Replacements in a minibinder against a DUF2383 protein

The target is a DUF2383 domain-containing protein from Gammaproteobacteria.

Target sequence: MGILRSAQQVALQELHQLAQESVDHYRDSAEFVDDSTAAQLFKRIADQRASLVANVAQAIRETGDLPAAPDADRETGEQLLHRLHAWFTADQTQDVLQQRLQAEEDLATALAENASDASDPAFQALHDQFATQISGTVQTLKQAIKS

Starting binder sequence: SEAEREHERRQERFLRRVERVAEAGRHTDDPREVTRQLIRLLAEFIRDFLEALREFSEEERRRYKEEYRRQLEELEREFPEYAERFRRIREALD

Predicted starting complex, target first:
């Protein structure tokens, strides 16, 4: 049901959306690449991020709200983008790794813009957890690209 | 060959345009329009390839057409909502 949301609820829904889209993209990337090492890396990142998604979803429910459904149209566009980008690439695994690194850096920017003025310790803790995961993931992806 | 090098430049231009559409649409309220723009870029790339067809050897023509046809069939299966658009592009390769 479409419900008017508080500032806290809006902030949590935005956090949830960013994290969920990230999970979906890593899982799609894991299924796309032939390289088993890269696929396993993407699955581990997705699982770590899924734990965060679950925490955000629980925080949303504690406000009396429900987590919003994923934006299927945005997801479809991102999947097509990945396919077109890889269409001429001889090393598709490296291309996907670079795409994931760029997306993670973009996510860091989006998260910084999602910073809420609301003094909500639960939101802030989740926001900080997400930022920490992103920073670690950026380093992991950079290392995977170098190897 | 010269034709293959020119085609590589065509591929690079296509990819740069794809990246620009994605960047411009990163925060869009209309993700379906971004998807349609990406499909339009692919159609334009195929059209540009077909306009340059005469510059390729017979074997190169056959090889590129077979590869692009195959990839378009995959896109039709993977993106059923947009399959008609991909099918039209694939039929231009006939």
């Amino acid at each position: 049901m479409g419900i008017l949301r508080s500032a806290q609820q809006v902030a949590l829904q935005e956090l949830h959306q960013l994290a969920q889209e990230s999970v979906d993209h890593y899982r799609d990337s894991a299924e796309f690449v032939d390289d088993s090492t890269a696929a396993q890396l993407f699955k581990r990142i997705a699982d770590q991020r899924a734990s965060l998604v679950a925490n955000v979803a629980q925080a949303i429910r504690e406000t009396g709200d429900l987590p919003a459904a994923p934006d299927a149209d945005r997801e479809t566009g991102e999947q097509l983008l990945h396919r077109l980008h890889a269409w001429f690439t001889a090393d598709q695994t490296q291309d996907v790794l670079q795409q994931r690194l760029q997306a993670e850096e973009d996510l860091a920017t989006a998260l910084a813009e999602n910073a809420s003025d609301a003094s909500d310790p639960a939101f802030q803790a989740l926001h900080d957890q997400f930022a920490t995961q992103i920073s670690g993931t950026v380093q992991t992806l950079k290392q995977a690209i170098k190897s | 060959s010269e034709a293959e090098r020119e085609h590589e430049r065509r591929q690079e231009r296509f990819l740069r345009r794809v990246e620009r559409v994605a960047e411009a649409g990163r925060h869009t309220d209309d993700p379906r329009e971004v998807t349609r723009q990406l499909i339009r870029l692919l159609a334009e790339f195929i059209r540009d390839f077909l306009e340059a067809l005469r510059e390729f050897s017979e074997e190169e023509r056959r090889r590129y057409k077979e590869e692009y046809r195959r990839q378009l069939e995959e896109l039709e299966r993977e993106f059923p909502e947009y399959a008609e658009r991909f099918r039209r592009i694939r039929e231009a390769l006939d």

Every structure and outcome here is a model's prediction, not an experimental measurement.

1. Q: In the starting binder, A22 rests on target L81, Q71 rests on target W87, and A24 has no stable contact. How would A22R/A24E/Q71R change the interaction?

A: It is predicted to strengthen it, and this mutant becomes the incumbent, the design on which further replacements are made. Both arginines keep the old contacts, and R71 adds a hydrogen bond to the backbone of target W87. No single replacement can be credited.

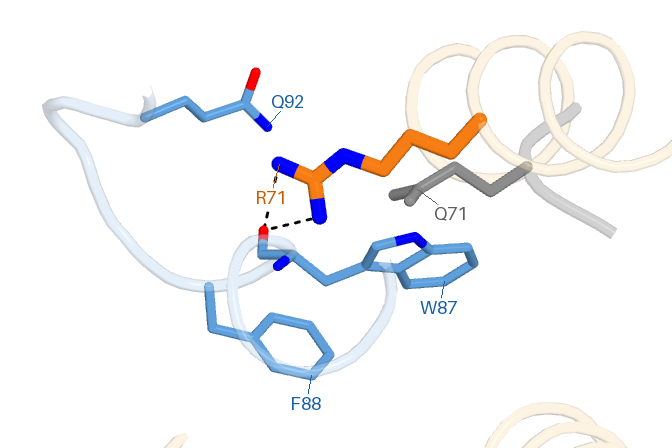
Binder Q71R beside target W87, F88 and Q92, with the old side chain gray, the new one orange and target residues blue. These views use one predicted model apiece and draw its polar contacts as dashes; the text counts only contacts that most of the models share.

2. Q: Binder E19, in helix 1, only grazes target H85. If we introduce E19D, should we expect improvement?

A: No, expect no meaningful change, so the incumbent stays. The shorter acid also grazes target H85, suggesting that little depends on this contact.

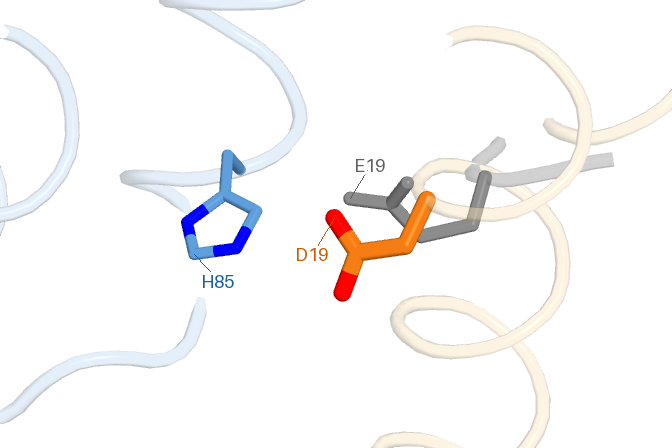
Binder E19D beside target H85.

3. Q: Binder Q11 lies against target F88, E24 has no stable contact, and R71 touches and hydrogen-bonds to target W87. Does Q11L/E24A/R71Q leave binding unchanged?

A: No, predicted binding goes down. L11 and Q71 keep the same partners, but the hydrogen bond disappears, and binder L75 leaves target L80 and R83. Any of the replacements could be responsible.

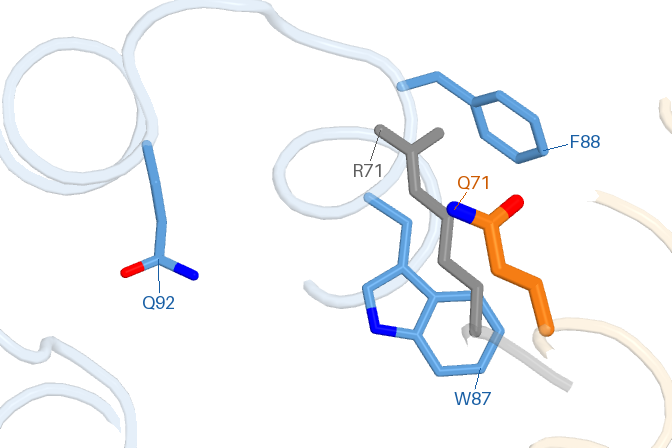
Binder R71Q beside target W87, F88 and Q92.

4. Q: Binder V18 touches target L81, L72 touches target W87, and loop residue E81 sits near the similarly charged target D73. Does V18L/L72F/E81K affect binding?

A: It seems to: predicted binding improves, giving a new incumbent. L18 reaches target L84 and H85, F72 only brushes target W87, and K81 forms a salt bridge with target D73. Turning repulsion into attraction plausibly helps, as may the larger leucine, but neither is isolated.

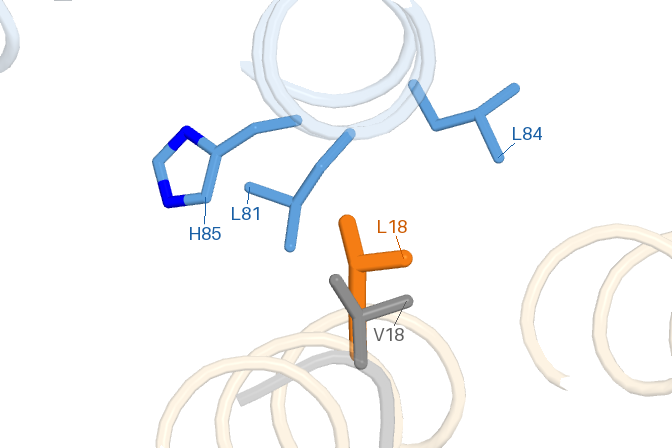
Binder V18L beside target L81, L84 and H85.

5. Q: Binder L38, in helix 2, nestles against target L80 and L81. How would L38F change the interaction?

A: It is predicted to weaken it. F38 keeps both partners and adds target G77, but binder F14 loses target L84 and binder L18 loses target H85. The bulky ring may disturb the seating of helix 1.

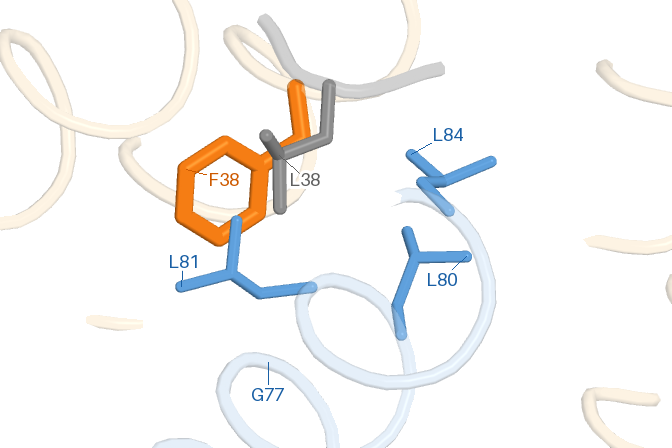
Binder L38F beside target G77, L80, L81 and L84.

6. Q: Binder P31, early in helix 2, meets target D73 and R74. Should we expect P31W to improve the binder?

A: No, expect a decline. W31 keeps those partners and adds target G77 and E78, so the contacts do not explain the result. Proline's rigidity may suit the start of this helix.

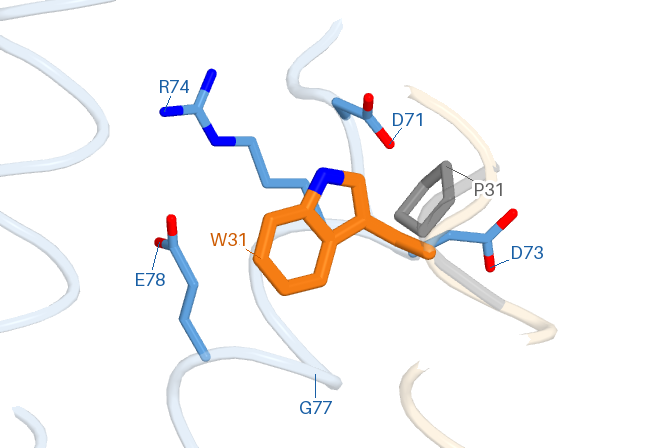
Binder P31W beside target D71, D73, R74, G77 and E78.

7. Q: Binder E8 has no lasting contact, L18 touches target L84 and H85, and R71 holds target W87. Does E8R/L18A/R71E leave binding unchanged?

A: No, modelled binding falls. R8 stays unengaged, A18 merely skims target L81, and E71 trades the backbone hydrogen bond for a salt bridge with target R83. Lost hydrophobic bulk at binder position 18 is a plausible but unproven cause.

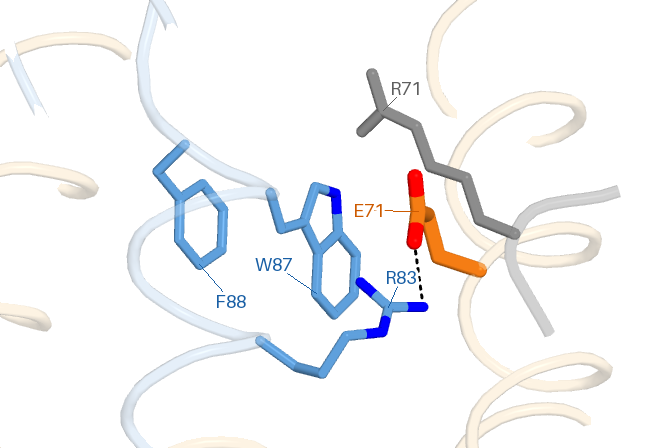
Binder R71E beside target R83, W87 and F88.

8. Q: Binder R71, in helix 3, leans on target W87 and hydrogen-bonds to its backbone. Does R71V affect binding?

A: It doesn't appear to in the prediction, and the incumbent keeps R71. Valine still touches target W87 without the hydrogen bond, suggesting that this bond is dispensable here.

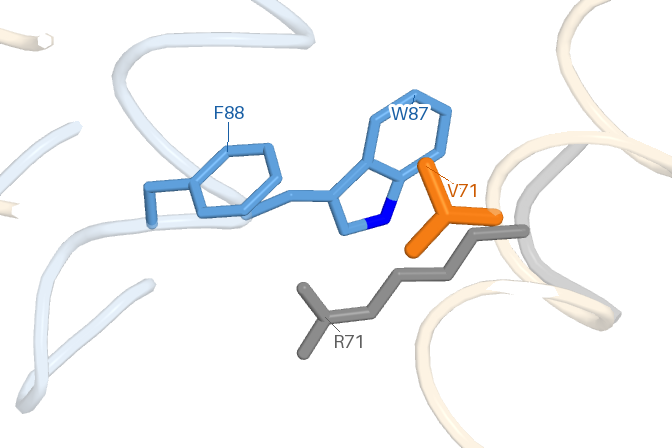
Binder R71V beside target W87 and F88.

9. Q: Binder loop residue Y82 rests on target T76. How would Y82H change the interaction?

A: It is expected to weaken it. H82 hardly reaches target T76, and binder K81 loses its salt bridge with target D73. The larger ring may help position the loop.

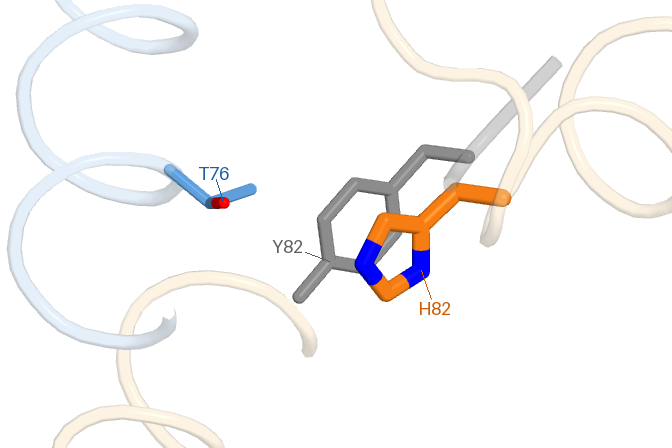
Binder Y82H beside target T76.

10. Q: Binder T35, in helix 2, lightly brushes target D73, G77 and L80. If we introduce T35V, should the binder improve?

A: No, expect a decline. V35 settles against target T76, so the contacts offer no clear explanation. Valine is similar in size, which hints that threonine's hydroxyl matters.

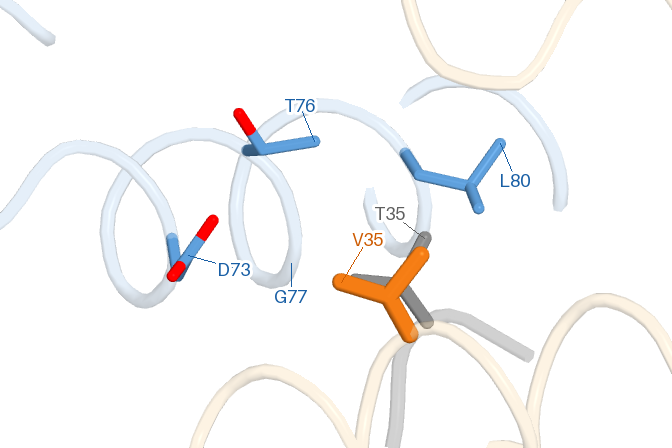
Binder T35V beside target D73, T76, G77 and L80.

11. Q: Binder Y68, in helix 3, makes only glancing contact with target F88. Does Y68L leave binding unchanged?

A: No, computed binding drops. L68 has no stable target contact, and binder L18 loses target H85. Tyrosine may support the surrounding packing more than its direct contact suggests.

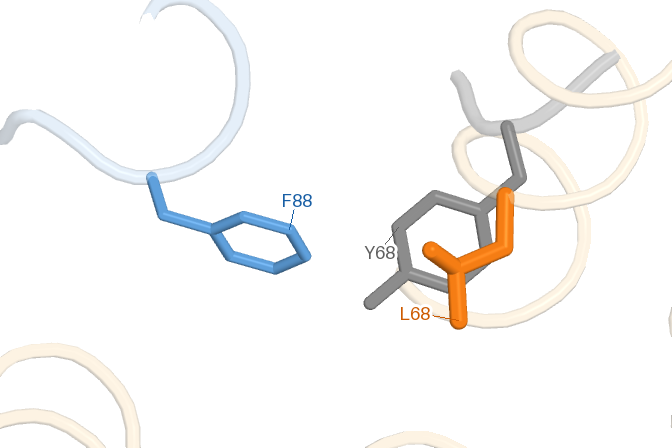
Binder Y68L beside target F88.

12. Q: Binder L15, in helix 1, lies against target H85 and F88. Does L15Q affect binding?

A: It seems to: predicted binding weakens. Q15 keeps target H85 and hydrogen-bonds to its backbone, but loses target F88. The polar bond apparently cannot make up for hydrophobic contact with that ring.

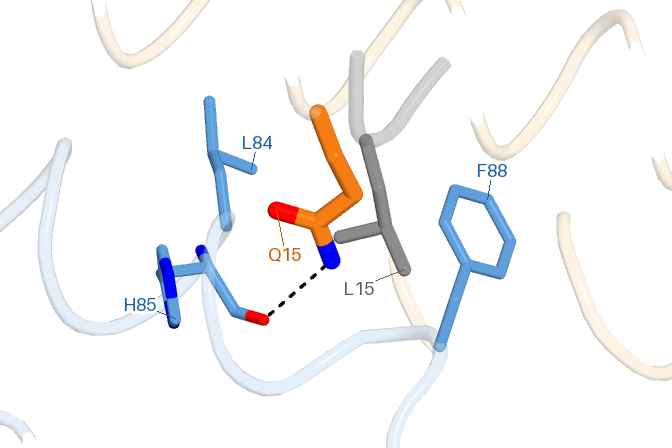
Binder L15Q beside target L84, H85 and F88.

13. Q: Binder L15 touches target H85 and F88, L75 touches target W87, and F86, in helix 4, touches target L80. How would L15V/L75K/F86W change the interaction?

A: It is predicted to weaken it greatly. The mutant cannot be placed reliably on the target, so its contacts are unknown. Shrinking one hydrophobic residue, charging another and enlarging a third may spoil the binding face or the fold.

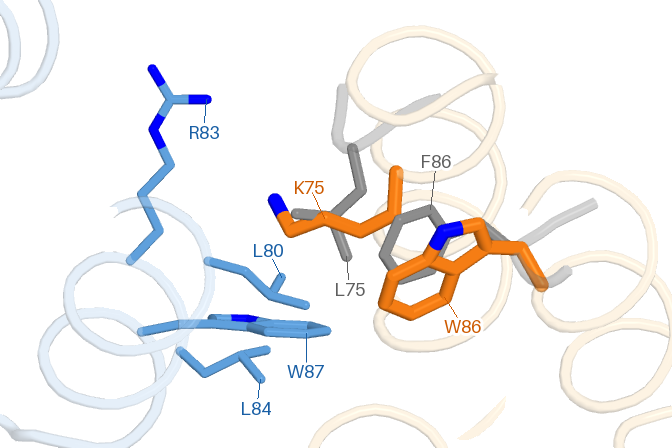
Binder L75K/F86W beside target L80, R83, L84 and W87.

14. Q: Binder loop residue F79 sits among target T76, Q79, L80 and R83. If we introduce F79Y, should we expect improvement?

A: Yes, improvement is expected, and this mutant becomes the incumbent. Y79 stays against target T76, L80 and R83 and adds a hydrogen bond to that arginine. The hydroxyl probably suits these partly polar surroundings while the ring preserves most of the packing.

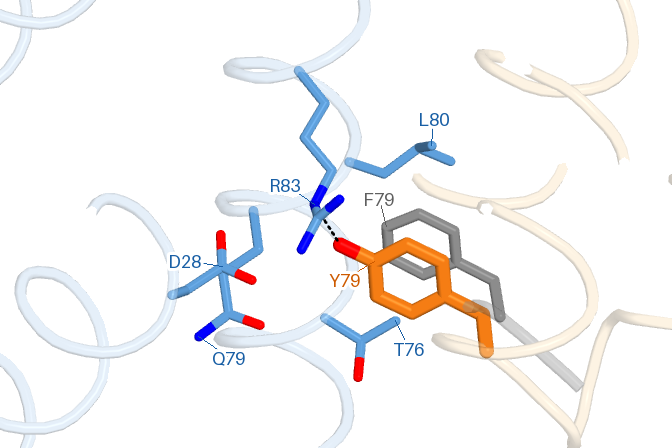
Binder F79Y beside target D28, T76, Q79, L80 and R83.

15. Q: Binder F14 touches target L84 and F88, R22 touches target L81, and Y79 engages target T76, L80 and R83. Does F14Y/R22I/Y79D leave binding unchanged?

A: No, predicted binding falls sharply. Y14 keeps only target F88, I22 keeps target L81, and D79 scarcely reaches target T76. Losing the ring and hydrogen bond at binder position 79 is the likeliest cause, though it is not tested alone.

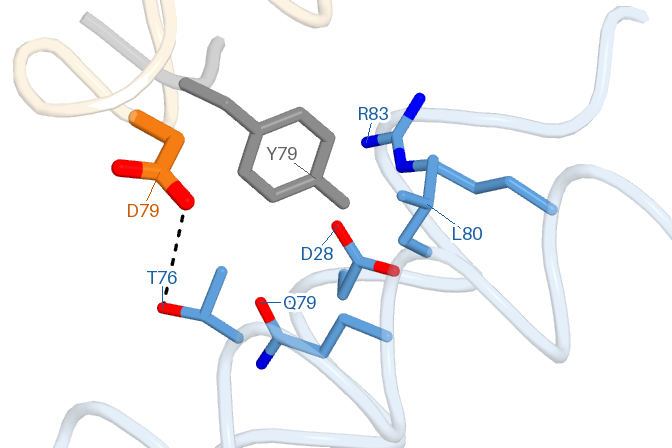
Binder Y79D beside target D28, T76, Q79, L80 and R83.

16. Q: Binder T35 skims target D73, T76, G77 and L80. Does T35K affect binding?

A: It seems to: modelled binding weakens. K35 gains a salt bridge with target D73 and a hydrogen bond to target T76, but binder Y82 loses its contact with that threonine. The long lysine may crowd the neighbouring loop.

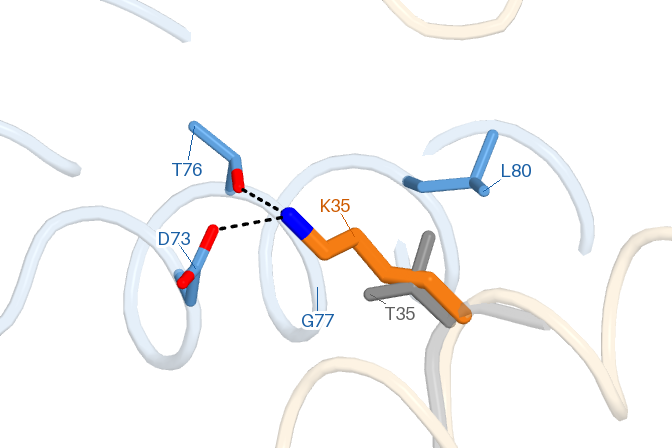
Binder T35K beside target D73, T76, G77 and L80.

17. Q: Binder F14, in helix 1, rests on target L84 and F88. How would F14Y alone change the interaction?

A: It is predicted to strengthen it, giving a new incumbent. Y14 touches only target F88, so its own contacts do not explain the gain. Elsewhere, binder L41, E67 and Y68 engage target F88, Q92 and W87 respectively, suggesting a favorable shift across the interface. The decline in mutant 15 therefore probably comes from its other replacements.

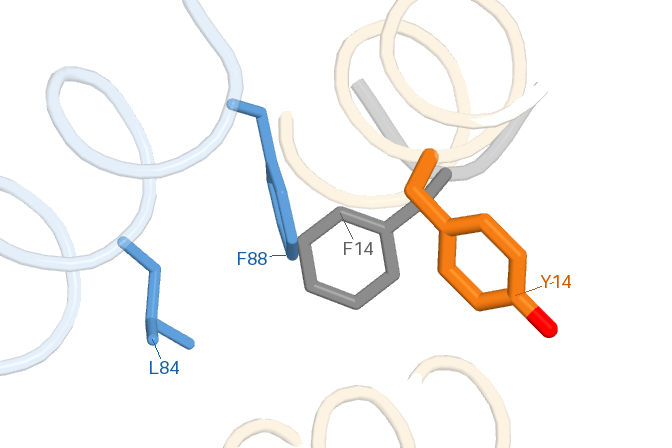
Binder F14Y beside target L84 and F88.

18. Q: Binder E67 hydrogen-bonds to target Q92, R71 now engages target F32, D34, W87 and Q92, and F86 touches target L80. Should we expect E67D/R71W/F86N to improve the binder?

A: No, expect a steep decline. No trustworthy bound arrangement emerges. The replacements may break the polar contacts of helix 3 and remove hydrophobic support from helix 4, but their effects cannot be separated.

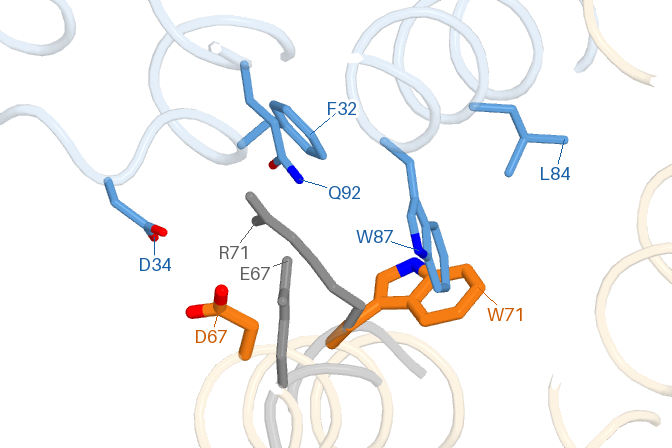
Binder E67D/R71W, laid onto the incumbent's pose, beside target F32, D34, L84, W87 and Q92.

The best design overall is mutant 17, which carries F14Y/V18L/A22R/A24E/Q71R/L72F/F79Y/E81K and is predicted to be far better than the start.

Final binder sequence: SEAEREHERRQERYLRRLERVREEGRHTDDPREVTRQLIRLLAEFIRDFLEALREFSEEERRRYKEEYRRRFEELEREYPKYAERFRRIREALD

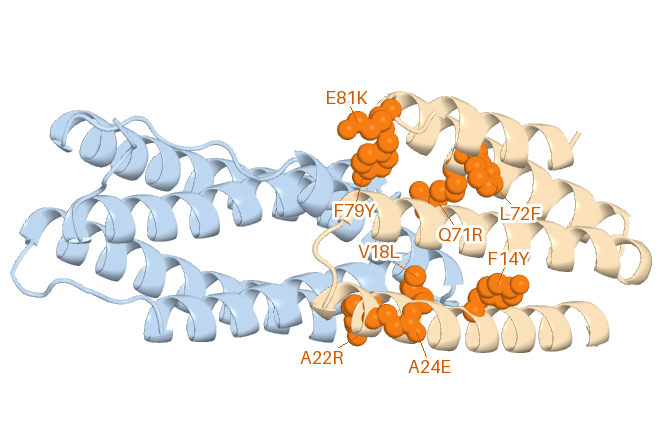
The final complex, with the target pale blue, the binder pale orange and side chains that differ from the start as orange spheres.

The predictions favor a hydrophobic face covering target L80, L81, L84, W87 and F88. Binder leucines 15, 18, 38, 41 and 42 supply it, together with aromatic residues 14, 45, 68, 72 and 86. Tyrosine is preferred to phenylalanine at binder positions 14 and 79, the only gains traced to single replacements. Around this face, the favored design keeps P31, T35 and Y82 and sets positive charges opposite target acids: binder R32 and K81 by target D73, and binder R70 and R71 by target D34.

The predictions disfavor bulky rings at binder positions 31 and 38, glutamine at 15, valine or lysine at 35, and smaller side chains at 68 and 82. Less directly, they argue against shrinking binder residues 18 or 79. Extra contacts alone are a poor guide, since several mutants gain them and still fare worse.